# A Nanobody Against a DUF6271 Family Protein, Mutation by Mutation

The target is a DUF6271 family protein from Vibrio lentus, and the binder is a nanobody; each chain is numbered sequentially from its first residue.

Target sequence: MRNVCLSLPTNRECKEAIKLLAYEAEYANRKFDINIKLLILDTSPKLVAQDNQSVLQSLKNDLSIEIIYLNEKEQDKLISDIIKNSGVEKPEKATYLMSPKGVSYGACTNRAFLISSAMGCDILLRAGFHFE

Starting binder sequence: QVQLVESGGGLVQAGGSLRLSCAASGRTFSFYSMGWFRQAPGKERDIVAAISGIIGDIYYADSVKGRFTISRDNAKNTVYLQMNSLKPEDTAVYYCNADTLFSTFNGFGGSWGQGTQVTVSS

This is the structural model for those sequences.
């Protein structure tokens, strides 16, 4: 059975999107017997990130899927540890390139790929939400 | 969800030591914040100690500081609670908890183990 990681990178308030994605992943998991993990990569400011995370706390007892939420500090630490353990020649420079200051769409995609691989996921799906 | 199995409980005289273990399943163990809780008869379940997954921050309840040590071994998917200088008031069922949403020590939900009894005689 394949392990599917469904990722949502965000840098802003997105409680409704998180809720919808979580229920869609739960539905797919039950109806199609797919092992889905939800990965939320949040680089929002601290209070916004806490608010986003609060939706998952309210949902976790209703859902059977594994949900992993990482704030920016956790992402930075995890990426740094992965790079330092990789044996790359210039780990500080690699860490900086993978963890640029502020929000970068490209860096968020690279983080999702690296973290999902560390989770043991075979397939990475990235959620596409349009906020207007 | 992660499955948790506690072990290491038992009967010990006051002043003695025990080491609790909590073995976890799954490849995402390193992302989980892990905590030890205890519940004495007729009382609510109280936090004893916790260690965050990614950051590695550690918390101890005031009643156990200096006597208990929490640690984790991500290679073995195991969290430990070393309990020294045990007192009769430490008697309780000890529970392991894992939560990927616990990025601070604000509270726990998620997965619980079955519990292991610790009894400290005077």
């Amino acid at each position: 059975m394949r392990n599917v990681c469904l990722s949502l990178p965000t840098n802003r308030e997105c409680k409704e999107a998180i809720k919808l994605l979580a229920y869609e992943a739960e539905y797919a998991n039950r109806k199609f017997d797919i092992n889905i993990k939800l990965l939320i990569l949040d680089t929002s400011p601290k209070l916004v990130a806490q608010d986003n995370q609060s939706v998952l706390q309210s949902l976790k007892n209703d859902l059977s899927i594994e949900i992993i939420y990482l704030n920016e500090k956790e992402q930075d630490k995890l990426i740094s540890d992965i790079i330092k353990n990789s044996g790359v020649e210039k780990p500080e420079k690699a860490t900086y390139l993978m963890s640029p200051k502020g929000v970068s769409y490209g860096a968020c995609t690279n983080r999702a790929f690296l973290i999902s691989s560390a989770m043991g996921c075979d397939i990475l799906l990235r959620a596409g939400f349009h906020f207007e | 969800q992660v499955q948790l199995v506690e072990s290491g409980g038992g009967l010990v005289q006051a002043g003695g030591s025990l080491r609790l273990s909590c073995a976890a399943s799954g490849r995402t163990f390193s992302f989980y914040s892990m905590g030890w809780f205890r519940q004495a008869p007729g009382k609510e379940r109280d936090i004893v100690a916790a260690i965050s997954g990614i950051i590695g921050d550690i918390y101890y309840a005031d009643s156990v500081k200096g006597r208990f040590t929490i640690s984790r071994d991500n290679a073995k998917n195991t969290v430990y609670l070393q309990m020294n200088s045990l007192k009769p008031e430490d008697t309780a069922v000890y529970y392991c908890n894992a939560d990927t949403l616990f990025s601070t020590f604000n509270g726990f939900g998620g997965s619980w183990g079955q519990g292991t009894q610790v009894t400290v005689s005077s």

The structures and the effects described here are all computed, judged from predicted models of the binding interface rather than measured.

## 1. Tyr32 to Gly

Replacing the binder's Tyr32, in the first binding loop (CDR1), with Gly is predicted to be damaging, so the starting design remains the working design. Tyr32 hydrogen-bonds to the target's Glu66, a loop residue. Glycine has no side chain to make that bond, and its loss probably accounts for the result. The variant's own pose is too uncertain to show what replaces it.

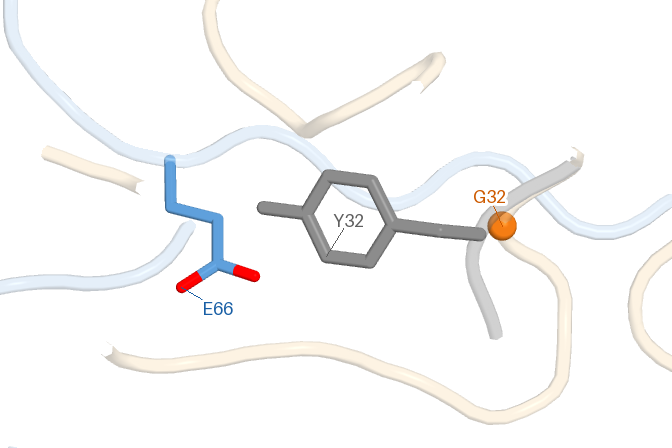
Tyr32 to Gly in the binder, with the old side chain gray, the new one orange and the target's Glu66 blue, the variant laid onto the earlier design's pose. Only one of the repeated predictions is pictured each time, with dashes for its possible hydrogen bonds; the text goes by what most predictions agree on, which may be fewer bonds.

## 2. Leu101 to Phe with Gly109 to Arg

This pair, both in the binder's third loop (CDR3), is expected to hurt, and neither mutation is kept. In the working design, Leu101 lies against the target's Leu56, Gln57 and Lys60, while its backbone hydrogen-bonds to Gln53 and Gln57. Gly109 only grazes Lys60. Arginine there would bring a positive charge towards a positive lysine, a plausible cost, but the two changes cannot be separated.

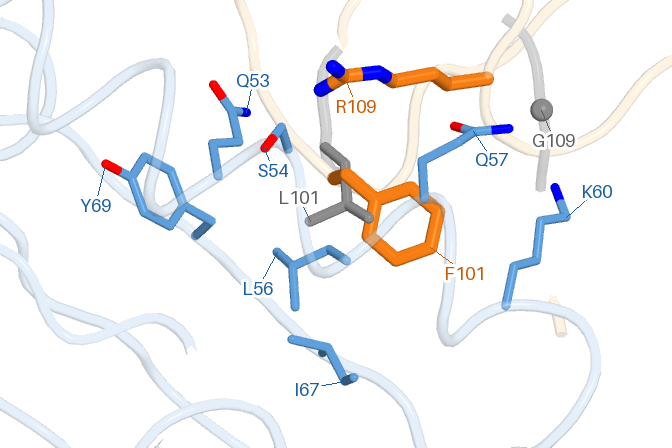
Leu101 to Phe and Gly109 to Arg in the binder, near the target's Gln53, Leu56, Gln57, Lys60, Ile67 and Tyr69.

## 3. Ser103 to His

Changing Ser103 in CDR3 to His is predicted to be damaging, and the working design is unchanged. Ser103 sits at the margin of the interface, lightly touching the target's Gln53, Asn71 and Glu74. With so little contact to lose, the old interface does not explain the drop. Histidine's greater bulk may be hard to fit here, though the model does not settle where it goes.

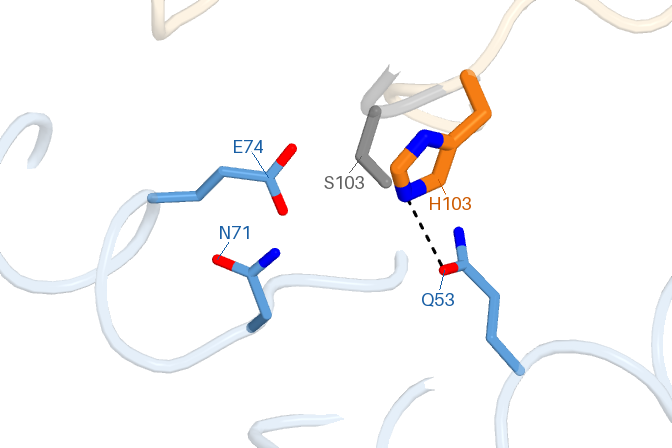
Ser103 to His in the binder, beside the target's Gln53, Asn71 and Glu74.

## 4. Ile55 to Val with Leu101 to Phe

Together these mutations are expected to hurt, so both are dropped. Ile55, in the second loop (CDR2), rests on the target's Lys73, Glu74 and Lys77, all on a helix. Valine is also greasy but smaller, so it may cover less of that surface. Leu101 to Phe appears again with a partner, which leaves its own effect unresolved.

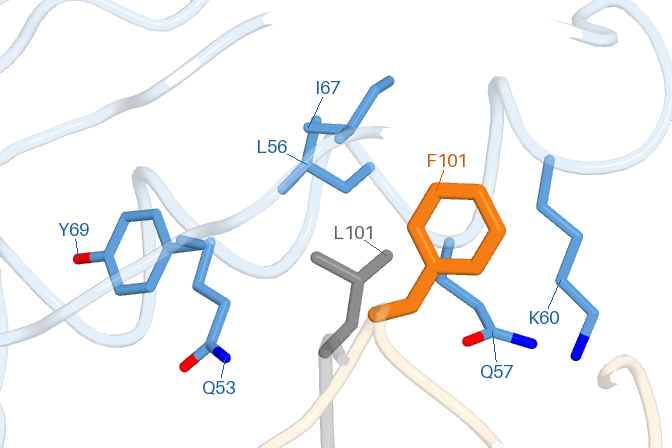
Leu101 to Phe in the binder, with the target's Gln53, Leu56, Gln57, Lys60, Ile67 and Tyr69.

## 5. Gly110 to Ala

This one-methyl change in CDR3 is predicted to be damaging, and Gly110 stays. The residue has only a slight contact with the target's Lys60, so lost contacts do not account for the result. Glycine is the most flexible residue, and the loop may depend on that freedom; this is a guess about the binder's own shape, not something the contacts show.

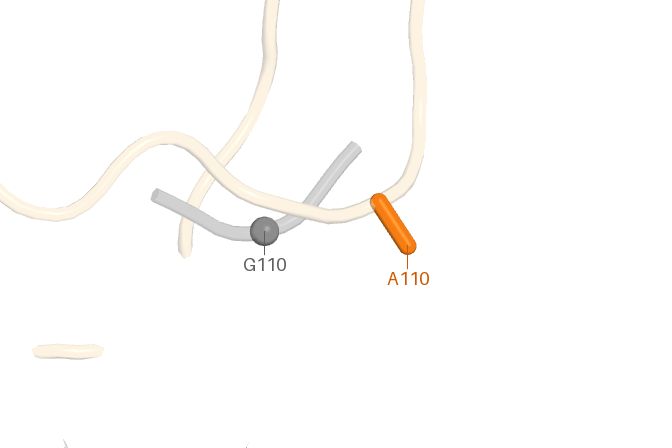
Gly110 to Ala in the binder, with no target residue close enough to be drawn.

## 6. Asp99 to Tyr with Gly109 to His

The pair is expected to hurt, and the working design carries on without it. Asp99, in CDR3, forms a salt bridge with the target's Lys60, a helix residue. Tyrosine is uncharged and cannot replace that attraction, which is a likely part of the loss. Gly109 also lies near Lys60, and its change to histidine may contribute.

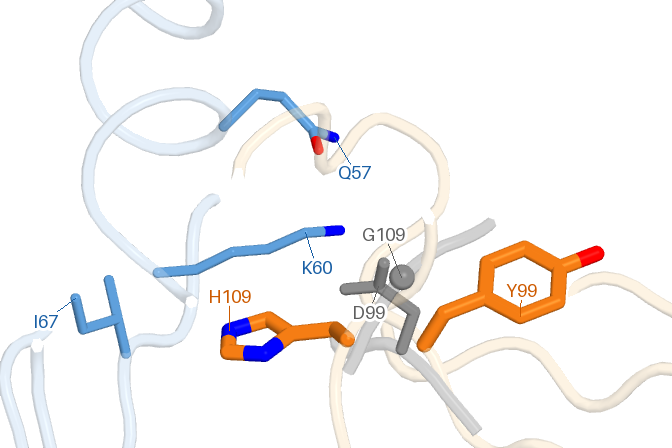
Asp99 to Tyr and Gly109 to His in the binder, near the target's Gln57, Lys60 and Ile67, the variant laid onto the earlier design's pose.

## 7. Ser103 to Val with Gly109 to Arg

These two CDR3 mutations are predicted to be damaging in combination, and neither is carried forward. Ser103 again gives up only faint contacts with the target's Gln53, Asn71 and Glu74. Valine swaps a small polar side chain for a greasy one beside mostly polar neighbors, which may suit the site poorly. Arginine at 109 faces the same like-charge concern with Lys60 as before.

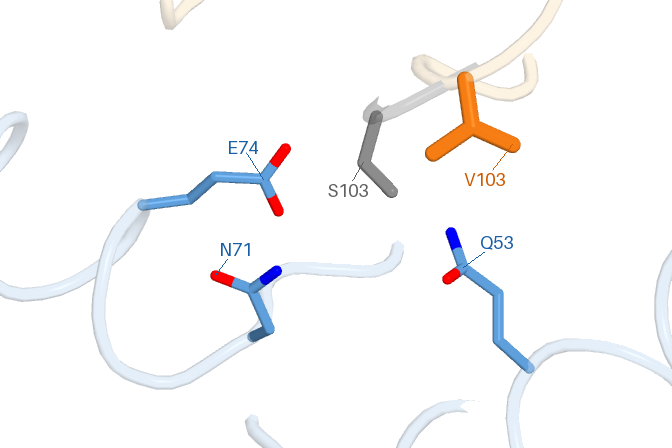
Ser103 to Val in the binder, beside the target's Gln53, Asn71 and Glu74.

## 8. Thr100 to Gly

Removing the side chain of Thr100 in CDR3 is predicted to be tolerated: the variant comes out about level, and the working design keeps its threonine. That is surprising on contacts alone, since the threonine side chain hydrogen-bonds to the backbone of the target's Ile67 and touches Ile68. The variant's uncertain pose does not reveal what compensates, if anything does.

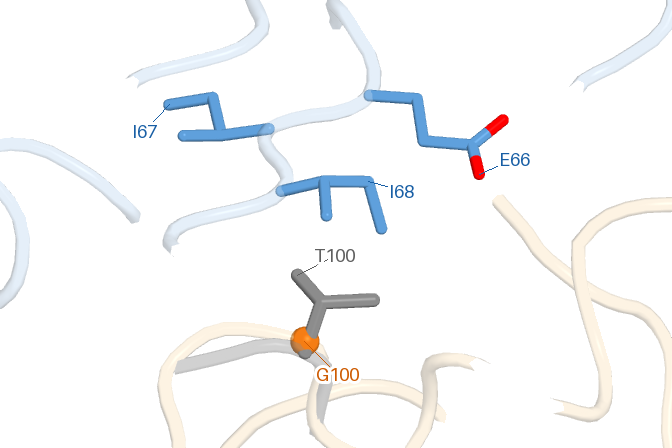
Thr100 to Gly in the binder, near the target's Glu66, Ile67 and Ile68.

## 9. Leu101 to Ile

This single CDR3 mutation is predicted to be advantageous, and it joins the working design. Ile101 still rests on the target's Leu56 and Lys60, but now reaches Ile67 as well, and its backbone pairs with that of Tyr69, on a target strand. The former backbone bonds to Gln53 and Gln57 are gone, while the neighboring Phe102 gains contact with Gln53. Leucine and isoleucine match in size and greasiness, so the side chain's shape is the likelier cause.

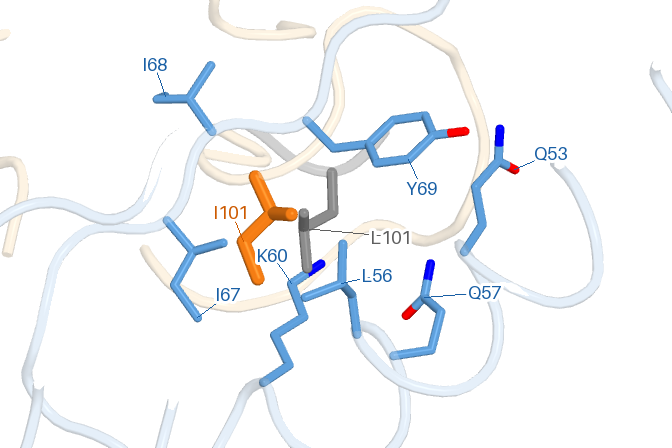
Leu101 to Ile in the binder, with the target's Gln53, Leu56, Gln57, Lys60, Ile67, Ile68 and Tyr69.

## 10. Phe31 to Tyr with Ile54 to Lys

The combination is predicted to be severely damaging, and both original residues stay. Phe31, in CDR1, sits among the target's Ile68, Leu78, Ile115 and Met119, a thoroughly greasy group. Ile54, in CDR2, lies against Glu74, Lys77 and Leu78. The mutations add a hydroxyl at one site and a positive charge at the other, and such polarity probably fits badly against greasy neighbors. Which change costs more is unknown.

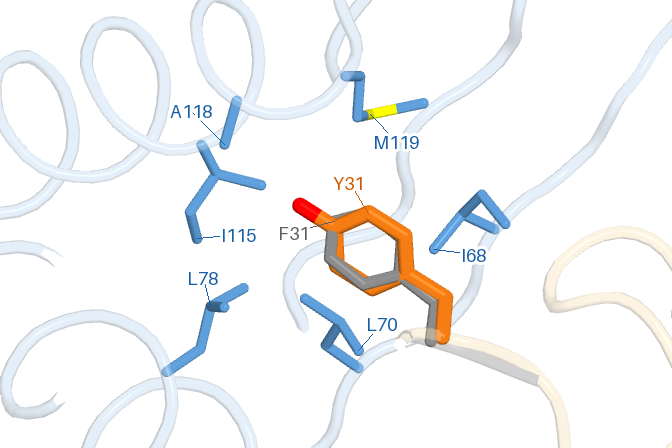
Phe31 to Tyr in the binder, among the target's Ile68, Leu70, Leu78, Ile115, Ala118 and Met119, the variant laid onto the earlier design's pose.

## 11. Thr28 to Glu with Ile101 to Pro

This pair is expected to hurt badly, so Thr28 and Ile101 are retained. Thr28, in CDR1, hydrogen-bonds to the target's Glu66 and touches Met119. Glutamate would set one negative charge near another, a probable source of repulsion. Ile101 meanwhile holds the contacts with Leu56, Lys60, Ile67 and Tyr69 described above, and the trial cannot say how much of the loss comes from disturbing them.

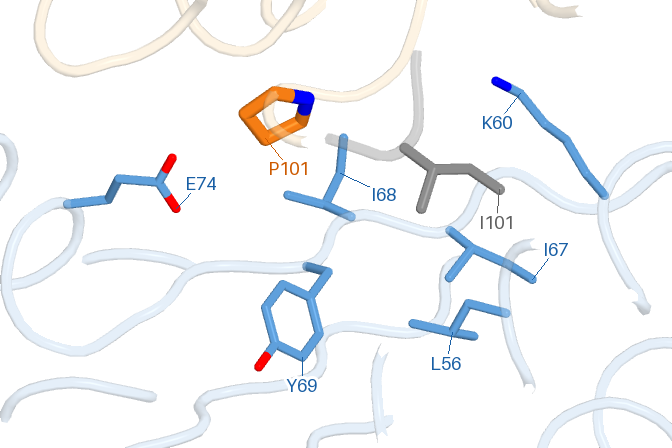
Ile101 to Pro in the binder, near the target's Leu56, Lys60, Ile67, Ile68, Tyr69 and Glu74, the variant laid onto the earlier design's pose.

## 12. Thr100 to Ser with Phe102 to Gly

Together these CDR3 mutations are predicted to be strongly advantageous, and both enter the working design. Beforehand, Thr100 has only light contact with the target's Ile67 and Ile68. Ser100 hydrogen-bonds through its side chain to the backbone of Ile67, rests on Ile68 and pairs backbone to backbone with Tyr69. Serine keeps threonine's hydroxyl with less bulk, which may help. Phe102 gives up its contacts with Gln53 and Gln57, yet Ile101 gains Gln57, Thr28 gains Lys37 and Phe31 gains Ala118. The credit belongs to the pair.

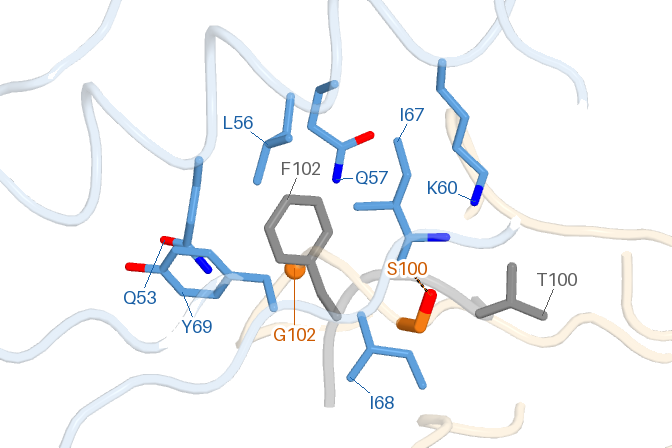
Thr100 to Ser and Phe102 to Gly in the binder, near the target's Gln53, Leu56, Gln57, Lys60, Ile67, Ile68 and Tyr69.

## 13. Phe31 to Met with Asp99 to Pro

The pair is predicted to be severely damaging, and neither mutation is kept. Phe31 now touches the target's Ile68, Leu70, Leu78, Ile115, Ala118 and Met119. Methionine is greasy too, but it lacks the flat aromatic ring, which may matter in this pocket. Asp99 makes only slight contact with Gln57 in this model, although its replacement also removes a negative charge.

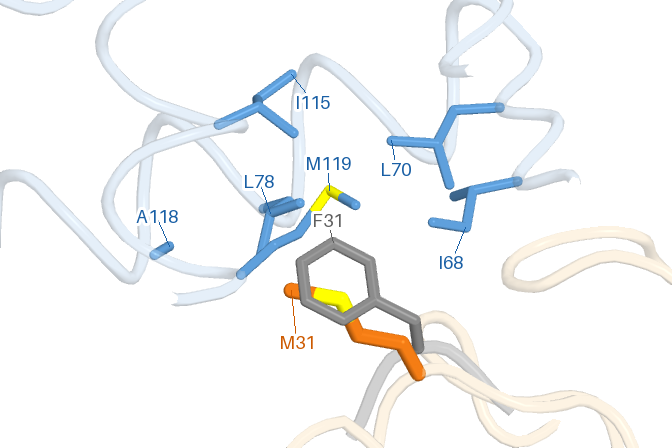
Phe31 to Met in the binder, among the target's Ile68, Leu70, Leu78, Ile115, Ala118 and Met119.

## 14. Ser30 to Arg with Gly107 to Asp

This pair is predicted to be advantageous, and both mutations are carried forward. Neither Ser30, in CDR1, nor Gly107, in CDR3, has a steady contact with the target beforehand. Arg30 lightly reaches Leu78 and Asp81, and attraction between its positive charge and the aspartate may help. Asp107 still has no steady contact, so its share remains unexplained.

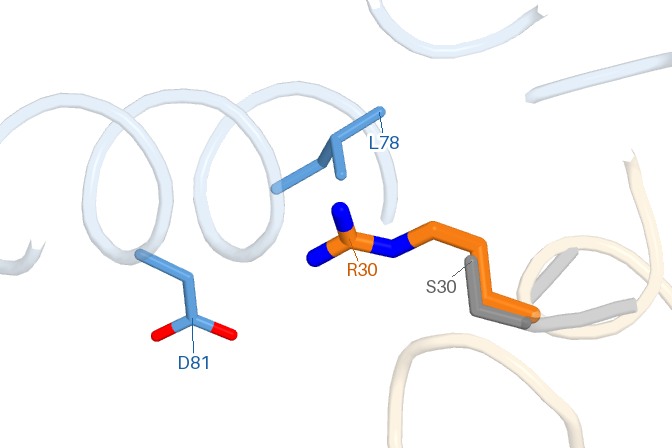
Ser30 to Arg in the binder, near the target's Leu78 and Asp81.

## 15. Phe31 to Val

On its own, this CDR1 mutation is expected to hurt, and the working design keeps Phe31. Val31 still touches the target's Ile68, Leu70 and Met119 but loses Leu78, Ile115 and Ala118. Its smaller side chain probably leaves the greasy pocket underfilled. Arg30 gains a salt bridge with Asp81 and contact with Leu78 in this model, yet that does not make up the difference.

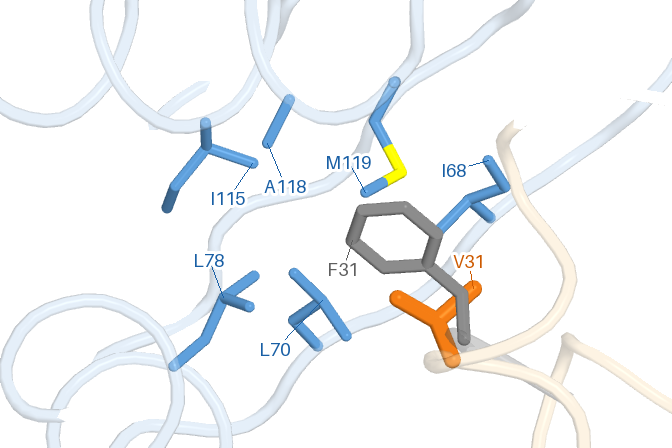
Phe31 to Val in the binder, among the target's Ile68, Leu70, Leu78, Ile115, Ala118 and Met119.

## The Best Design and What This Target Wants

The best design overall is the one from trial 14, carrying Ser30 to Arg, Thr100 to Ser, Leu101 to Ile, Phe102 to Gly and Gly107 to Asp. It is predicted to be far better than the start.

Final binder sequence: QVQLVESGGGLVQAGGSLRLSCAASGRTFRFYSMGWFRQAPGKERDIVAAISGIIGDIYYADSVKGRFTISRDNAKNTVYLQMNSLKPEDTAVYYCNADSIGSTFNDFGGSWGQGTQVTVSS

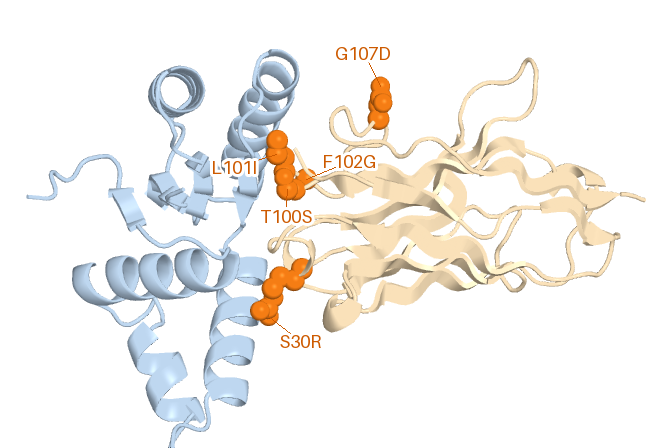
The whole final complex, with the target pale blue, the binder pale orange and the side chains that differ from the start shown as orange spheres.

The predictions favor a large, greasy, aromatic side chain at binder position 31, where the target offers a pocket lined by Ile68, Leu70, Leu78, Ile115, Ala118 and Met119. Valine alone is expected to hurt there; tyrosine and methionine also fare badly, though each was tried with a partner.

Beside that pocket, Tyr32 should stay to hydrogen-bond with Glu66. Position 28 favors a small polar residue such as threonine, and a negative charge near Glu66 looks unwise, though it was tested only alongside another mutation.

In CDR3, isoleucine at 101 is favored over leucine, resting on the target's helix and its strand residue Ile67. Serine at 100 suits the same strand, but its benefit came together with glycine at 102. A negative charge at 99 suits Lys60; both replacements that removed it scored poorly, each with a partner.

In CDR2, greasy residues at 54 and 55 remain the safer choice, on similarly shared evidence. Positive charge at 30 may pay off near Asp81. Finally, leave Ser103 and Gly110 alone, and be wary of bulk at Gly109: few contacts with the target do not mean a position is free to change.